The starting design is a 122-residue nanobody directed at a YpoC-like domain-containing protein from Bacillaceae. It sits mainly against a helix near the end of the target chain. All structures here, and all verdicts on whether a change helps or hurts binding, come from computation rather than measurement.

Target: MSRFHTDLFQAWKKKSPEIGLLFREKKYQQAVSPMQSNLKQFKQALALLNGTDESVLDVNTLKHKPINVVERMLYIEENLSQYHAFIQLQALYEELEKLYAKVAILEAYQE

Starting nanobody: EVQLQASGGGFVQPGGSLRLSCAASGSDLSTYVVGWFRQAPGKEREFVSAIGSASVGDSYYADSVKGRFTISRDNSKNTVYLQMNSLRAEDTATYYCAPLTVGLSGREYRYWGQGTQVTVSS

The two are predicted to dock like this:
């Protein structure tokens, strides 16, 4: 579990350019599947950041989360083939990675 | 679990400078949050500085070293550096680097290695 946070961000960094290319080439329907799976991966990472599991995730109660994350995830879920949803997903991953670093450092202060 | 090795310590006069290195064999360090810690004899290990993954890049410092120490990453050398300027006697310690993770499992399994000694003395 402890190394899994890095693997999730690494996987996103590898997949994001591929999704971006699909949108640039106007292959909107082909983007749906990788958009959906990477949103699911984002939810996994969000749960791990807060010491919980995706299967029982209650986003409104999380201590560490991007601003307006509920509305932003819902927008992406309902617009998987839209370029603006891809931009939003990129923003969420960037914000979450910053939160991971902040939380990891805060925990290290308490050691 | 990735294991990191700190190096570059030595003896230096007050006001001097040193650059420490943190390297991993075989693992891509660019995806890790890397932290520096130090421990002086008879004291608890304390946080010094940290740098986010290469894609994030944010840097963090303990108040005691802010303005004097700079953490950086060189991905071409798979290495994180701690540039220590304006060194003081109270900076004397064994310095360690480690990957930072979130959660009890990460903290419970962190490998510290042997560290590198920094001695600041007249």
């Amino acid at each position: 579990m402890s190394r899994f946070h890095t693997d999730l961000f690494q996987a996103w960094k590898k997949k994001s350019p591929e999704i971006g290319l699909l949108f640039r080439e106007k292959k909107y329907q082909q983007a749906v599947s990788p958009m959906q799976s990477n949103l699911k991966q984002f939810k996994q990472a969000l749960a791990l950041l807060n010491g919980t599991d995706e299967s029982v995730l209650d986003v409104n109660t999380l201590k560490h989360k991007p601003i307006n994350v509920v509305e932003r995830m819902l927008y992406i879920e309902e617009n998987l083939s839209q370029y603006h949803a891809f931009i939003q997903l990129q923003a969420l991953y960037e914000e979450l990675e910053k939160l991971y670093a902040k939380v990891a450092i805060l925990e290290a202060y308490q050691e | 679990e990735v294991q990191l090795q700190a190096s570059g310590g030595g003896f230096v006069q007050p006001g001097g400078s040193l650059r420490l290195s943190c390297a991993a064999s075989g693992s891509d360090l660019s995806t890790y949050v890397v932290g520096w810690f130090r421990q002086a004899p008879g004291k608890e290990r304390e946080f010094v500085s940290a740098i986010g993954s290469a894609s994030v890049g944010d840097s963090y410092y303990a108040d005691s070293v802010k303005g004097r120490f700079t953490i950086s990453r060189d991905n071409s050398k798979n290495t994180v550096y701690l540039q220590m300027n304006s060194l003081r006697a109270e900076d004397t310690a064994t310095y360690y680097c480690a990957p930072l993770t979130v959660g009890l499992s990460g903290r419970e399994y962190r490998y510290w290695g042997q560290g590198t000694q920094v001695t600041v003395s007249s």

Numbering is sequential along each chain, not by an antibody scheme. In the binder's CDR3 loop, Val102 nestles among target Leu49, Tyr100, Val103 and Ala104, while Leu100 covers target Ala104, Ile105 and Ala108. Framework residues extend this nonpolar patch. On one flank, CDR2 hydrogen-bonds to target Glu97; on the other, binder Arg107 and Arg110 pair with target Glu107 and Glu111. CDR1 reaches target Thr6 and Gln10.

## Design 1

Introduced into this binder, serine 53 to arginine and aspartate 58 to proline are a major predicted setback. Binder Ser53 hydrogen-bonded to target Glu97, and Asp58 grazed target Lys98. The variant has no reliable pose. Arginine may fit poorly, or proline may distort CDR2.

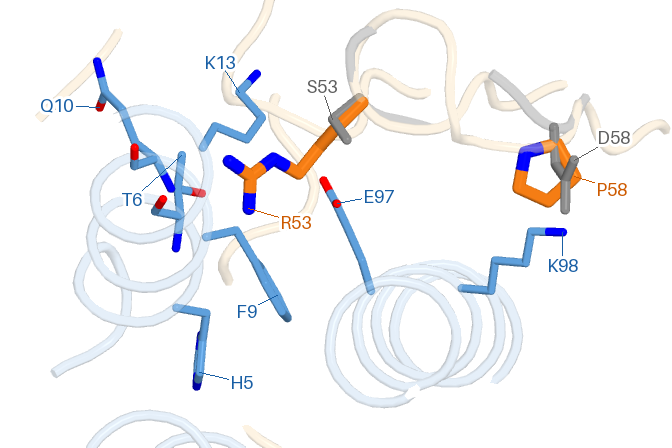
Serine 53 to arginine and aspartate 58 to proline, overlaid on the earlier pose near target Glu97 and Lys98, with old side chains gray, new ones orange and target residues blue. Dashes in these pictures mark polar contacts in a single prediction; the text follows the consensus of the predictions, so the two can differ.

## Design 2

With leucine 100 to tyrosine, threonine 101 to asparagine and valine 102 to leucine in place, the binder is predicted to fall far below the current lead. Binder Leu100 and Val102 gripped the helix, while Thr101 met target Ser2. No dependable pose emerges, perhaps because larger side chains crowd this close fit.

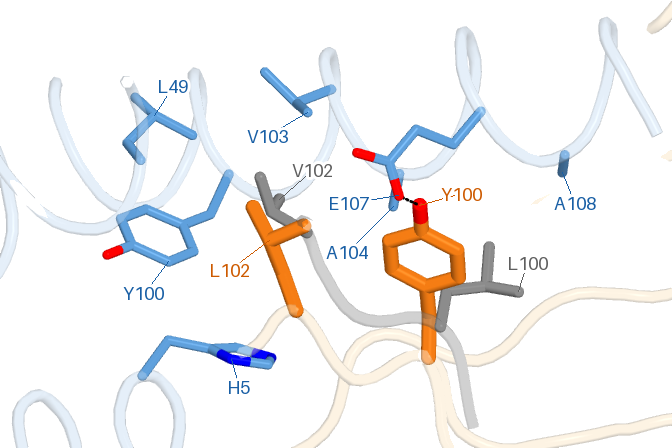
Valine 102 to leucine and leucine 100 to tyrosine, near target Leu49, Ala104 and Ala108.

## Design 3

For aspartate 58 to glycine and proline 99 to threonine, the computed outcome is strongly negative, and the pose is uncertain. Binder Asp58 only brushed target Lys98 and Pro99 had no steady partner, so contacts explain little. Both changes may loosen the loops.

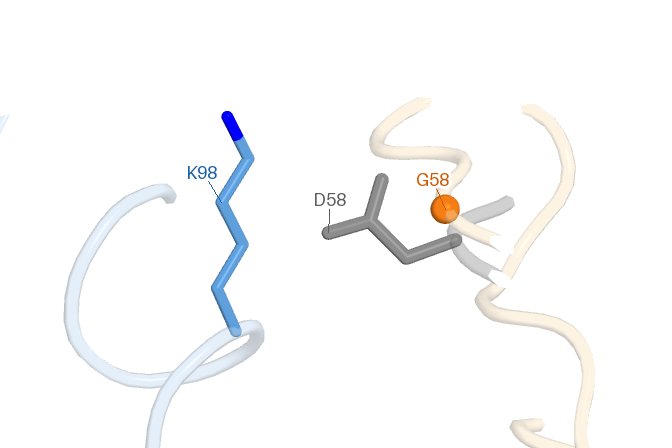
Aspartate 58 to glycine, beside target Lys98.

## Design 4

The variant with serine 55 to glycine, valine 102 to aspartate and arginine 107 to tyrosine loses much of its predicted affinity. It cannot be placed reliably. It removes the side chains that bonded to target Glu97 and Glu107, and puts a charge where binder Val102 had nonpolar neighbors. Any of these could be costly.

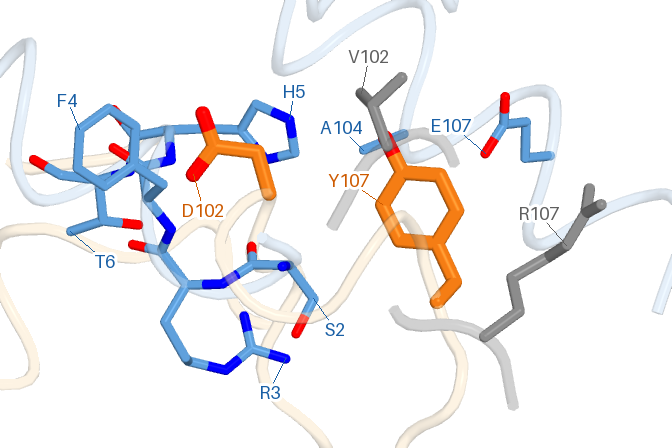
Valine 102 to aspartate and arginine 107 to tyrosine, overlaid on the earlier pose near target Ala104 and Glu107.

## Design 5

The variant with threonine 31 to isoleucine, valine 56 to glycine and threonine 101 to serine shows better predicted binding and becomes the current lead. Binder Ile31 keeps target Gln10 and adds Thr6, while Ser101 still meets target Ser2. Gly56 largely gives up target Glu97 and Lys98, and Arg107 stops leaning on target Glu111. Added CDR1 contact or a roomier CDR3 may outweigh those losses.

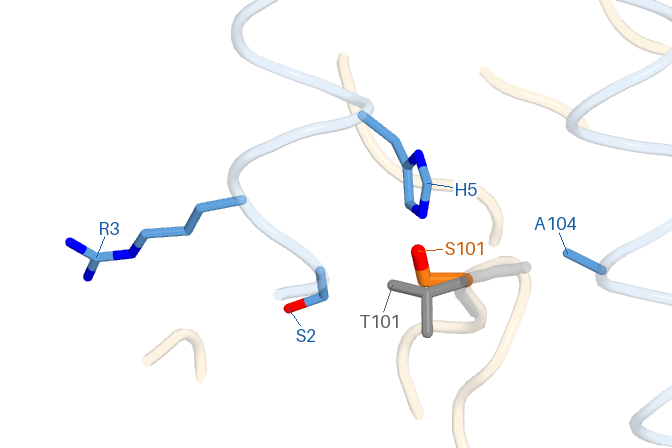
Threonine 101 to serine, near target Ser2, Arg3 and His5.

## Design 6

Leucine 100 to phenylalanine and serine 101 to threonine are expected to set binding back sharply. Binder Leu100 lay against target Ile105 and Ala108, and Ser101 against target Ser2; now no pose is trustworthy. Threonine was accommodated at the start, so the bulky ring is the likelier culprit.

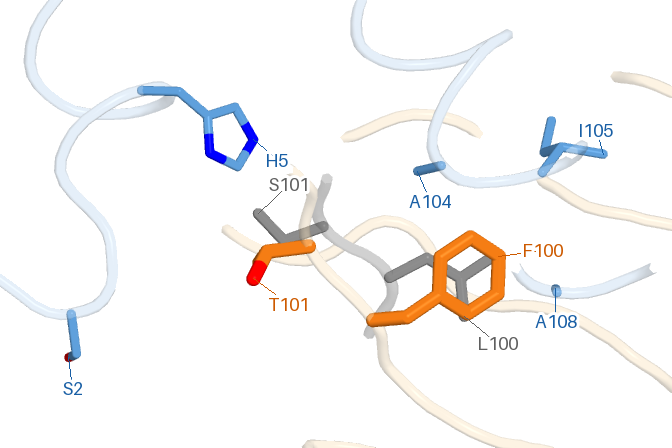
Leucine 100 to phenylalanine and serine 101 to threonine, near target Ser2, Ile105 and Ala108.

## Design 7

With leucine 100 to isoleucine, serine 101 to phenylalanine and leucine 104 to histidine, the binder is predicted to underperform the current lead. Binder Ile100 trades target Ile105 for Ala104, and Phe101 shifts from target Ser2 to Arg3 and His5. His104, like the leucine, only skims target Glu107. Arg107 regains target Glu111, but the lost nonpolar contact may matter more.

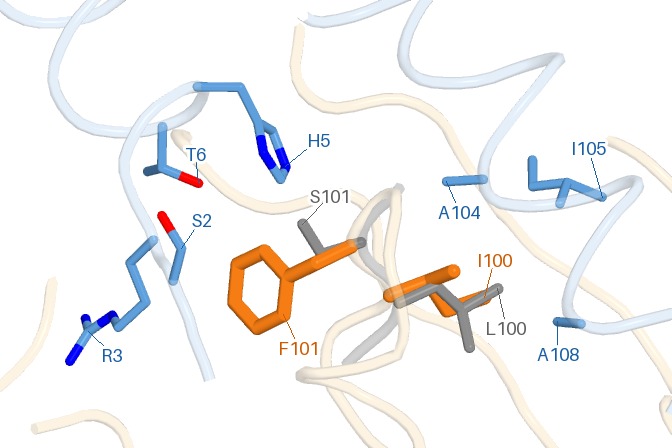
Serine 101 to phenylalanine and leucine 100 to isoleucine, near target Arg3, His5 and Ile105.

## Design 8

For glycine 52 to alanine and glycine 106 to aspartate, the computed outcome is positive, making this the current lead. Binder Asp106 exchanges a backbone hydrogen bond to target Glu111 for a salt bridge with target Arg3, and Arg107 rests on Glu111 again. Ala52 adds a faint touch on target Ile105. The charge pair plausibly secures the target's N-terminal loop, though either change may contribute.

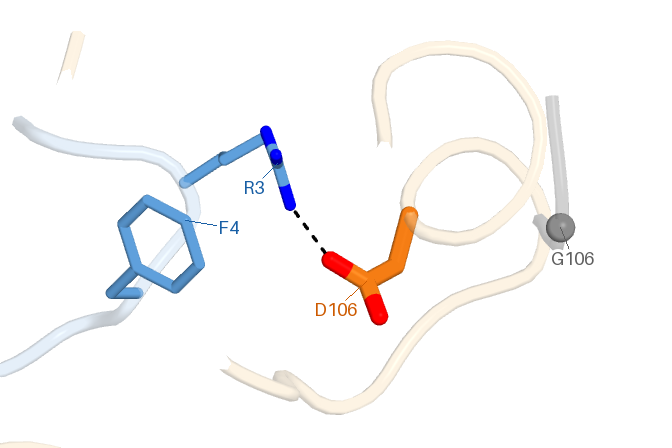
Glycine 106 to aspartate, near target Arg3 and Phe4, with the old binder overlaid on the new pose.

## Design 9

The variant with isoleucine 31 to leucine, tyrosine 32 to phenylalanine and aspartate 106 to glutamate loses predicted affinity. CDR1 keeps target Phe4 and Thr6 and picks up Gln10. The longer binder Glu106 misses target Arg3, which meets binder Glu108 and Leu104 instead. Binder Arg107 and Arg110 both lose their hold on target Glu111, a rearrangement that may explain the decline.

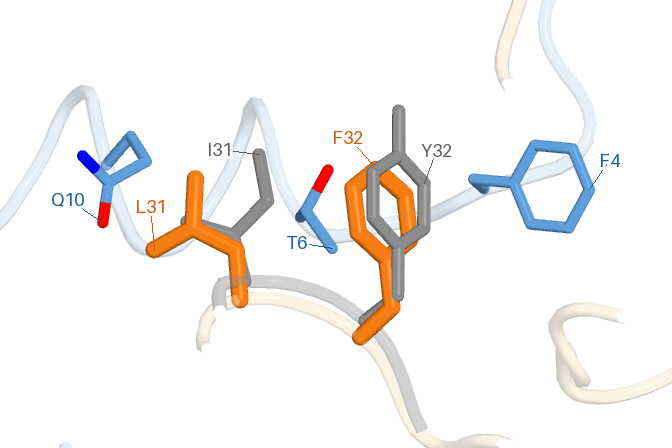
Tyrosine 32 to phenylalanine and isoleucine 31 to leucine, near target Phe4, Thr6 and Gln10.

## Design 10

The variant with isoleucine 31 to glutamate, glycine 56 to serine and valine 102 to isoleucine shows far poorer predicted binding. Yet binder Glu31 adds target Gln10, Ser56 settles against target Lys98, and Ile102 adds target His5 to valine's partners. The contacts do not explain the drop, though isoleucine may overfill its niche.

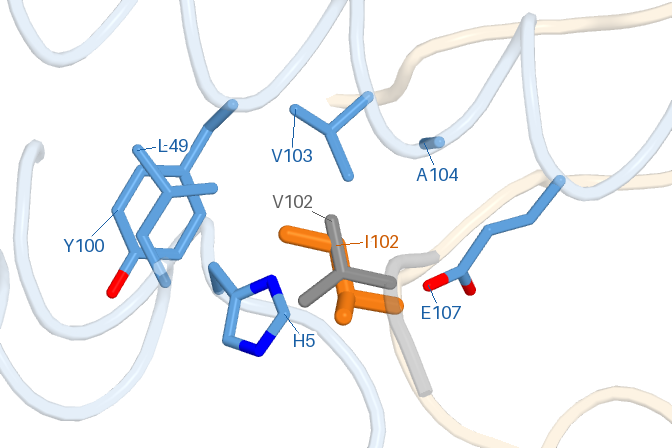
Valine 102 to isoleucine, among target His5, Leu49, Tyr100, Val103 and Ala104.

## Design 11

Together, serine 53 to leucine, glycine 56 to aspartate and tyrosine 109 to glutamate are a large predicted setback. Binder Asp56 gains a salt bridge with target Lys98, while Leu53 loses serine's faint touch on target Glu97. Target Arg3 loses the binder's Tyr109 ring, Ser101 hydrogen bond and Asp106 salt bridge. The new charge pair apparently cannot compensate.

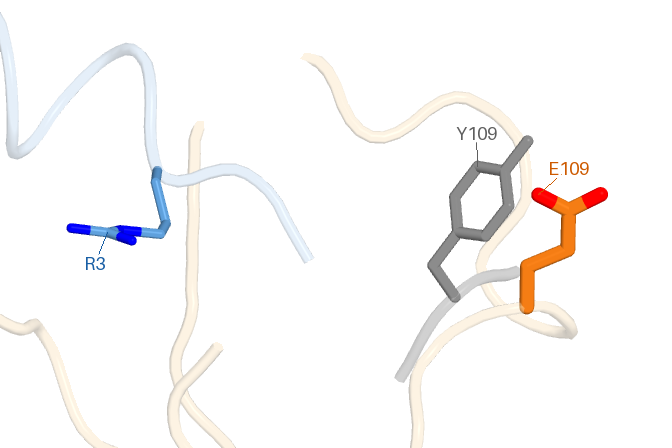
Tyrosine 109 to glutamate, beside target Arg3.

## Design 12

With serine 101 to threonine and glycine 103 to asparagine, the modelled binder trails the current lead badly. Binder Thr101 meets target Ser2 and His5, abandoning serine's contact with target Phe4 and hydrogen bond to the Arg3 backbone. Asn103 loses glycine's backbone bond to target Glu107, and the Asp106 salt bridge disappears. This turn may have little room for extra atoms.

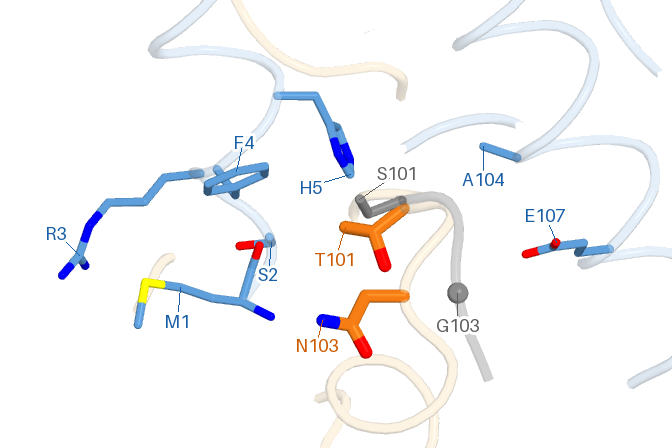
Serine 101 to threonine and glycine 103 to asparagine, near target Arg3, Phe4 and Glu107.

## Design 13

For isoleucine 31 to valine and serine 55 to aspartate, the computed outcome is strongly negative. Binder Val31 retains target Thr6, but Asp55 loses serine's hydrogen bonds to target Lys13 and Glu97, perhaps because the two acids repel. Binder Asp106 and Arg110 also lose their salt bridges.

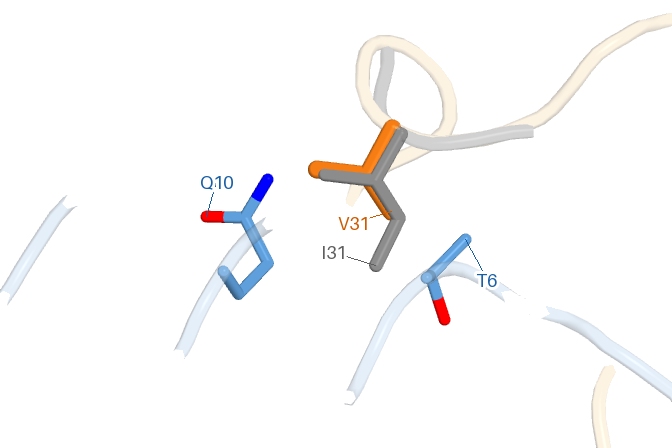
Isoleucine 31 to valine, near target Thr6 and Gln10.

## Design 14

The variant with tyrosine 32 to alanine, valine 33 to tryptophan and valine 102 to proline loses predicted affinity heavily and finds no convincing pose. Binder Tyr32 covered target Phe4 and Thr6, Val33 fitted against target Ala101 and Ile105, and Val102 filled its niche. A cavity, a clash or a bent loop could each be responsible.

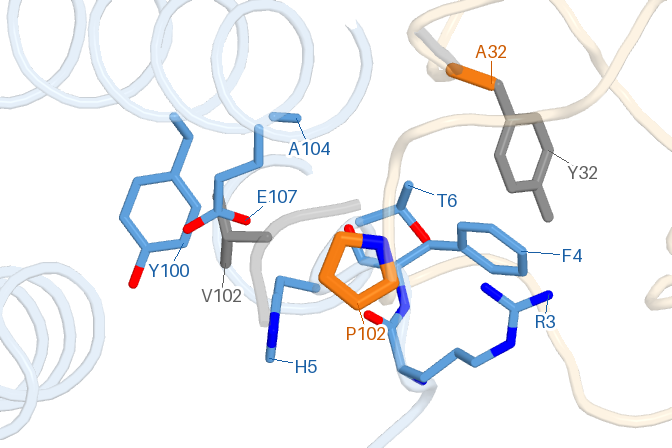
Valine 102 to proline and tyrosine 32 to alanine, overlaid on the earlier pose near target Phe4, Thr6 and Tyr100.

## Design 15

The variant with serine 53 to proline and aspartate 106 to arginine shows essentially unchanged predicted binding, so the current lead stays. Binder Pro53 grazes target Ala101 instead of Glu97. Arg106 leaves target Arg3 for a salt bridge and hydrogen bonds with target Glu111, which binder Ser105 also engages as Arg107 and Arg110 let go. The gains and losses seem to cancel.

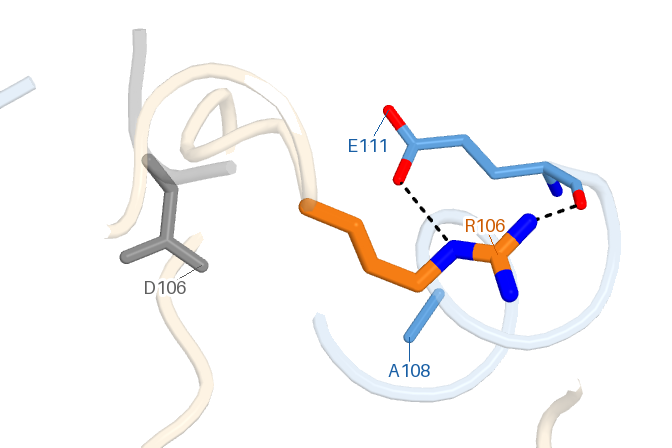
Aspartate 106 to arginine, near target Ala108 and Glu111, with the old binder overlaid on the new pose.

## Design 16

Serine 55 to tyrosine, leucine 100 to methionine and serine 101 to tyrosine are a severe predicted setback, leaving no credible pose. The serines hydrogen-bonded to target Lys13, Glu97 and the Arg3 backbone, and binder Leu100 covered target Ile105 and Ala108. Large rings probably cannot reproduce those close polar contacts.

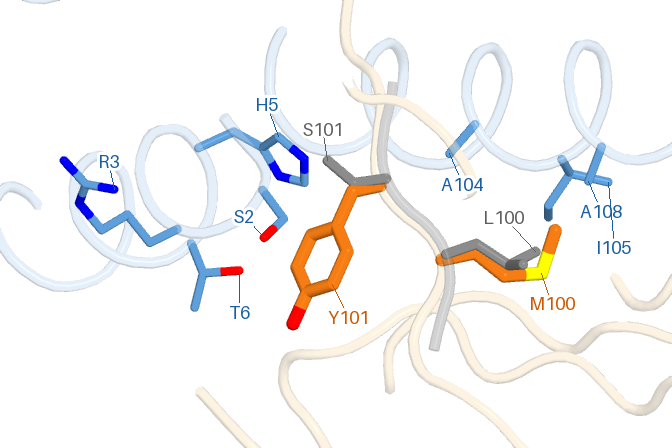
Serine 101 to tyrosine and leucine 100 to methionine, near target Arg3, Ile105 and Ala108.

## Design 17

With isoleucine 31 to methionine and serine 53 to tyrosine, the binder is predicted to outperform the current lead and replaces it. Binder Met31 moves from target Thr6 to Gln10. Where Ser53 only brushed target Glu97, Tyr53 lies against both Glu97 and Ala101. Its flat ring may cover this surface well, although methionine could share the credit.

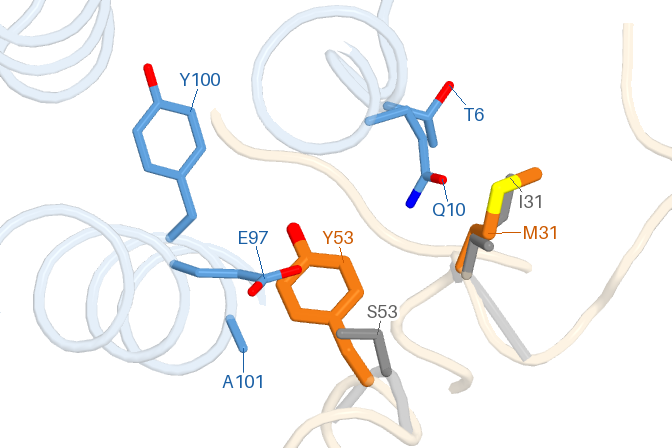
Serine 53 to tyrosine and isoleucine 31 to methionine, near target Thr6, Gln10, Glu97 and Ala101.

## Design 18

For tyrosine 53 to serine and serine 55 to lysine, the computed outcome is strongly negative. Binder Ser53 gives up the ring's coverage, and Lys55 loses the hydrogen bond to target Glu97 without finding another partner. Despite its complementary charge, lysine may be too long here.

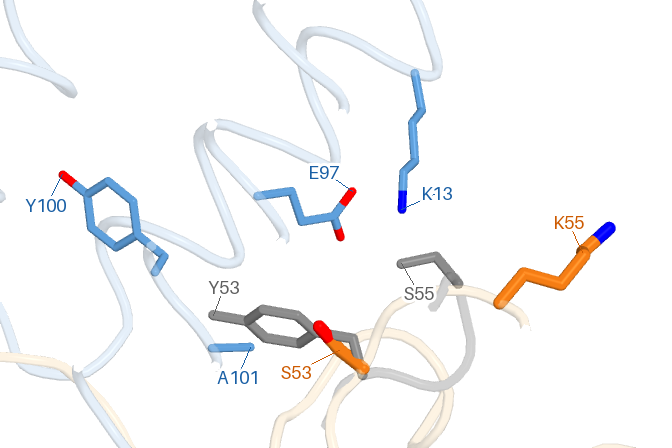
Tyrosine 53 to serine and serine 55 to lysine, near target Lys13, Glu97 and Ala101.

## What the target wants

Design 17 is the best overall, with a confidently modelled interface and far better predicted binding than the start. It carries Met31, Ala52, Tyr53, Gly56, Ser101 and Asp106.

Final nanobody: EVQLQASGGGFVQPGGSLRLSCAASGSDLSMYVVGWFRQAPGKEREFVSAIAYASGGDSYYADSVKGRFTISRDNSKNTVYLQMNSLRAEDTATYYCAPLSVGLSDREYRYWGQGTQVTVSS

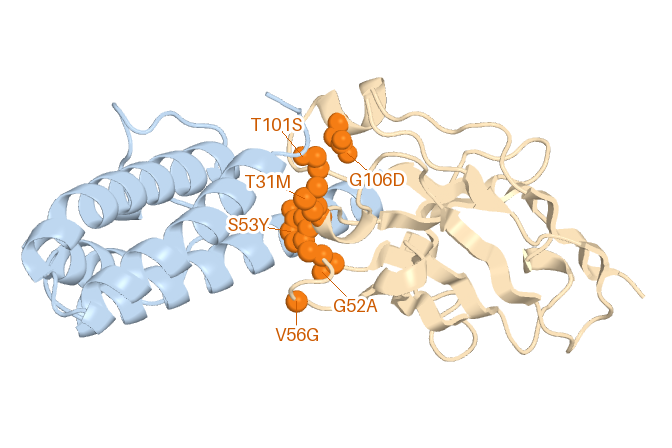
The final complex, with the target pale blue, the binder pale orange and side chains that differ from the start as orange spheres.

No change was tried alone, so individual preferences are inferences. The predictions favor a closely fitted nonpolar center: binder Val102 among target Leu49, Tyr100, Val103 and Ala104, and binder Leu100, Val33, Phe37, Phe47, Ala50 and Tyr60 along target Ala101 to Tyr109. Small binder residues Ser101 and Gly103 hydrogen-bond to the target's Arg3 backbone and Glu107.

Around that center, they favor binder Ser55 bonded to target Glu97, Tyr53 covering the neighboring helix, Met31 against target Gln10 and an aromatic residue at 32 against target Phe4. Charges suit the edge, where binder Asp106 pairs with target Arg3 and Arg110 with target Glu111; arginine at 106 appears to be a comparable alternative.

The predictions argue against replacing binder Ser55, Leu100 or Val102, since every design that did so fared worse, even with similar side chains. They also discourage bulk at binder positions 101 and 103, and new salt bridges gained at the expense of several existing contacts.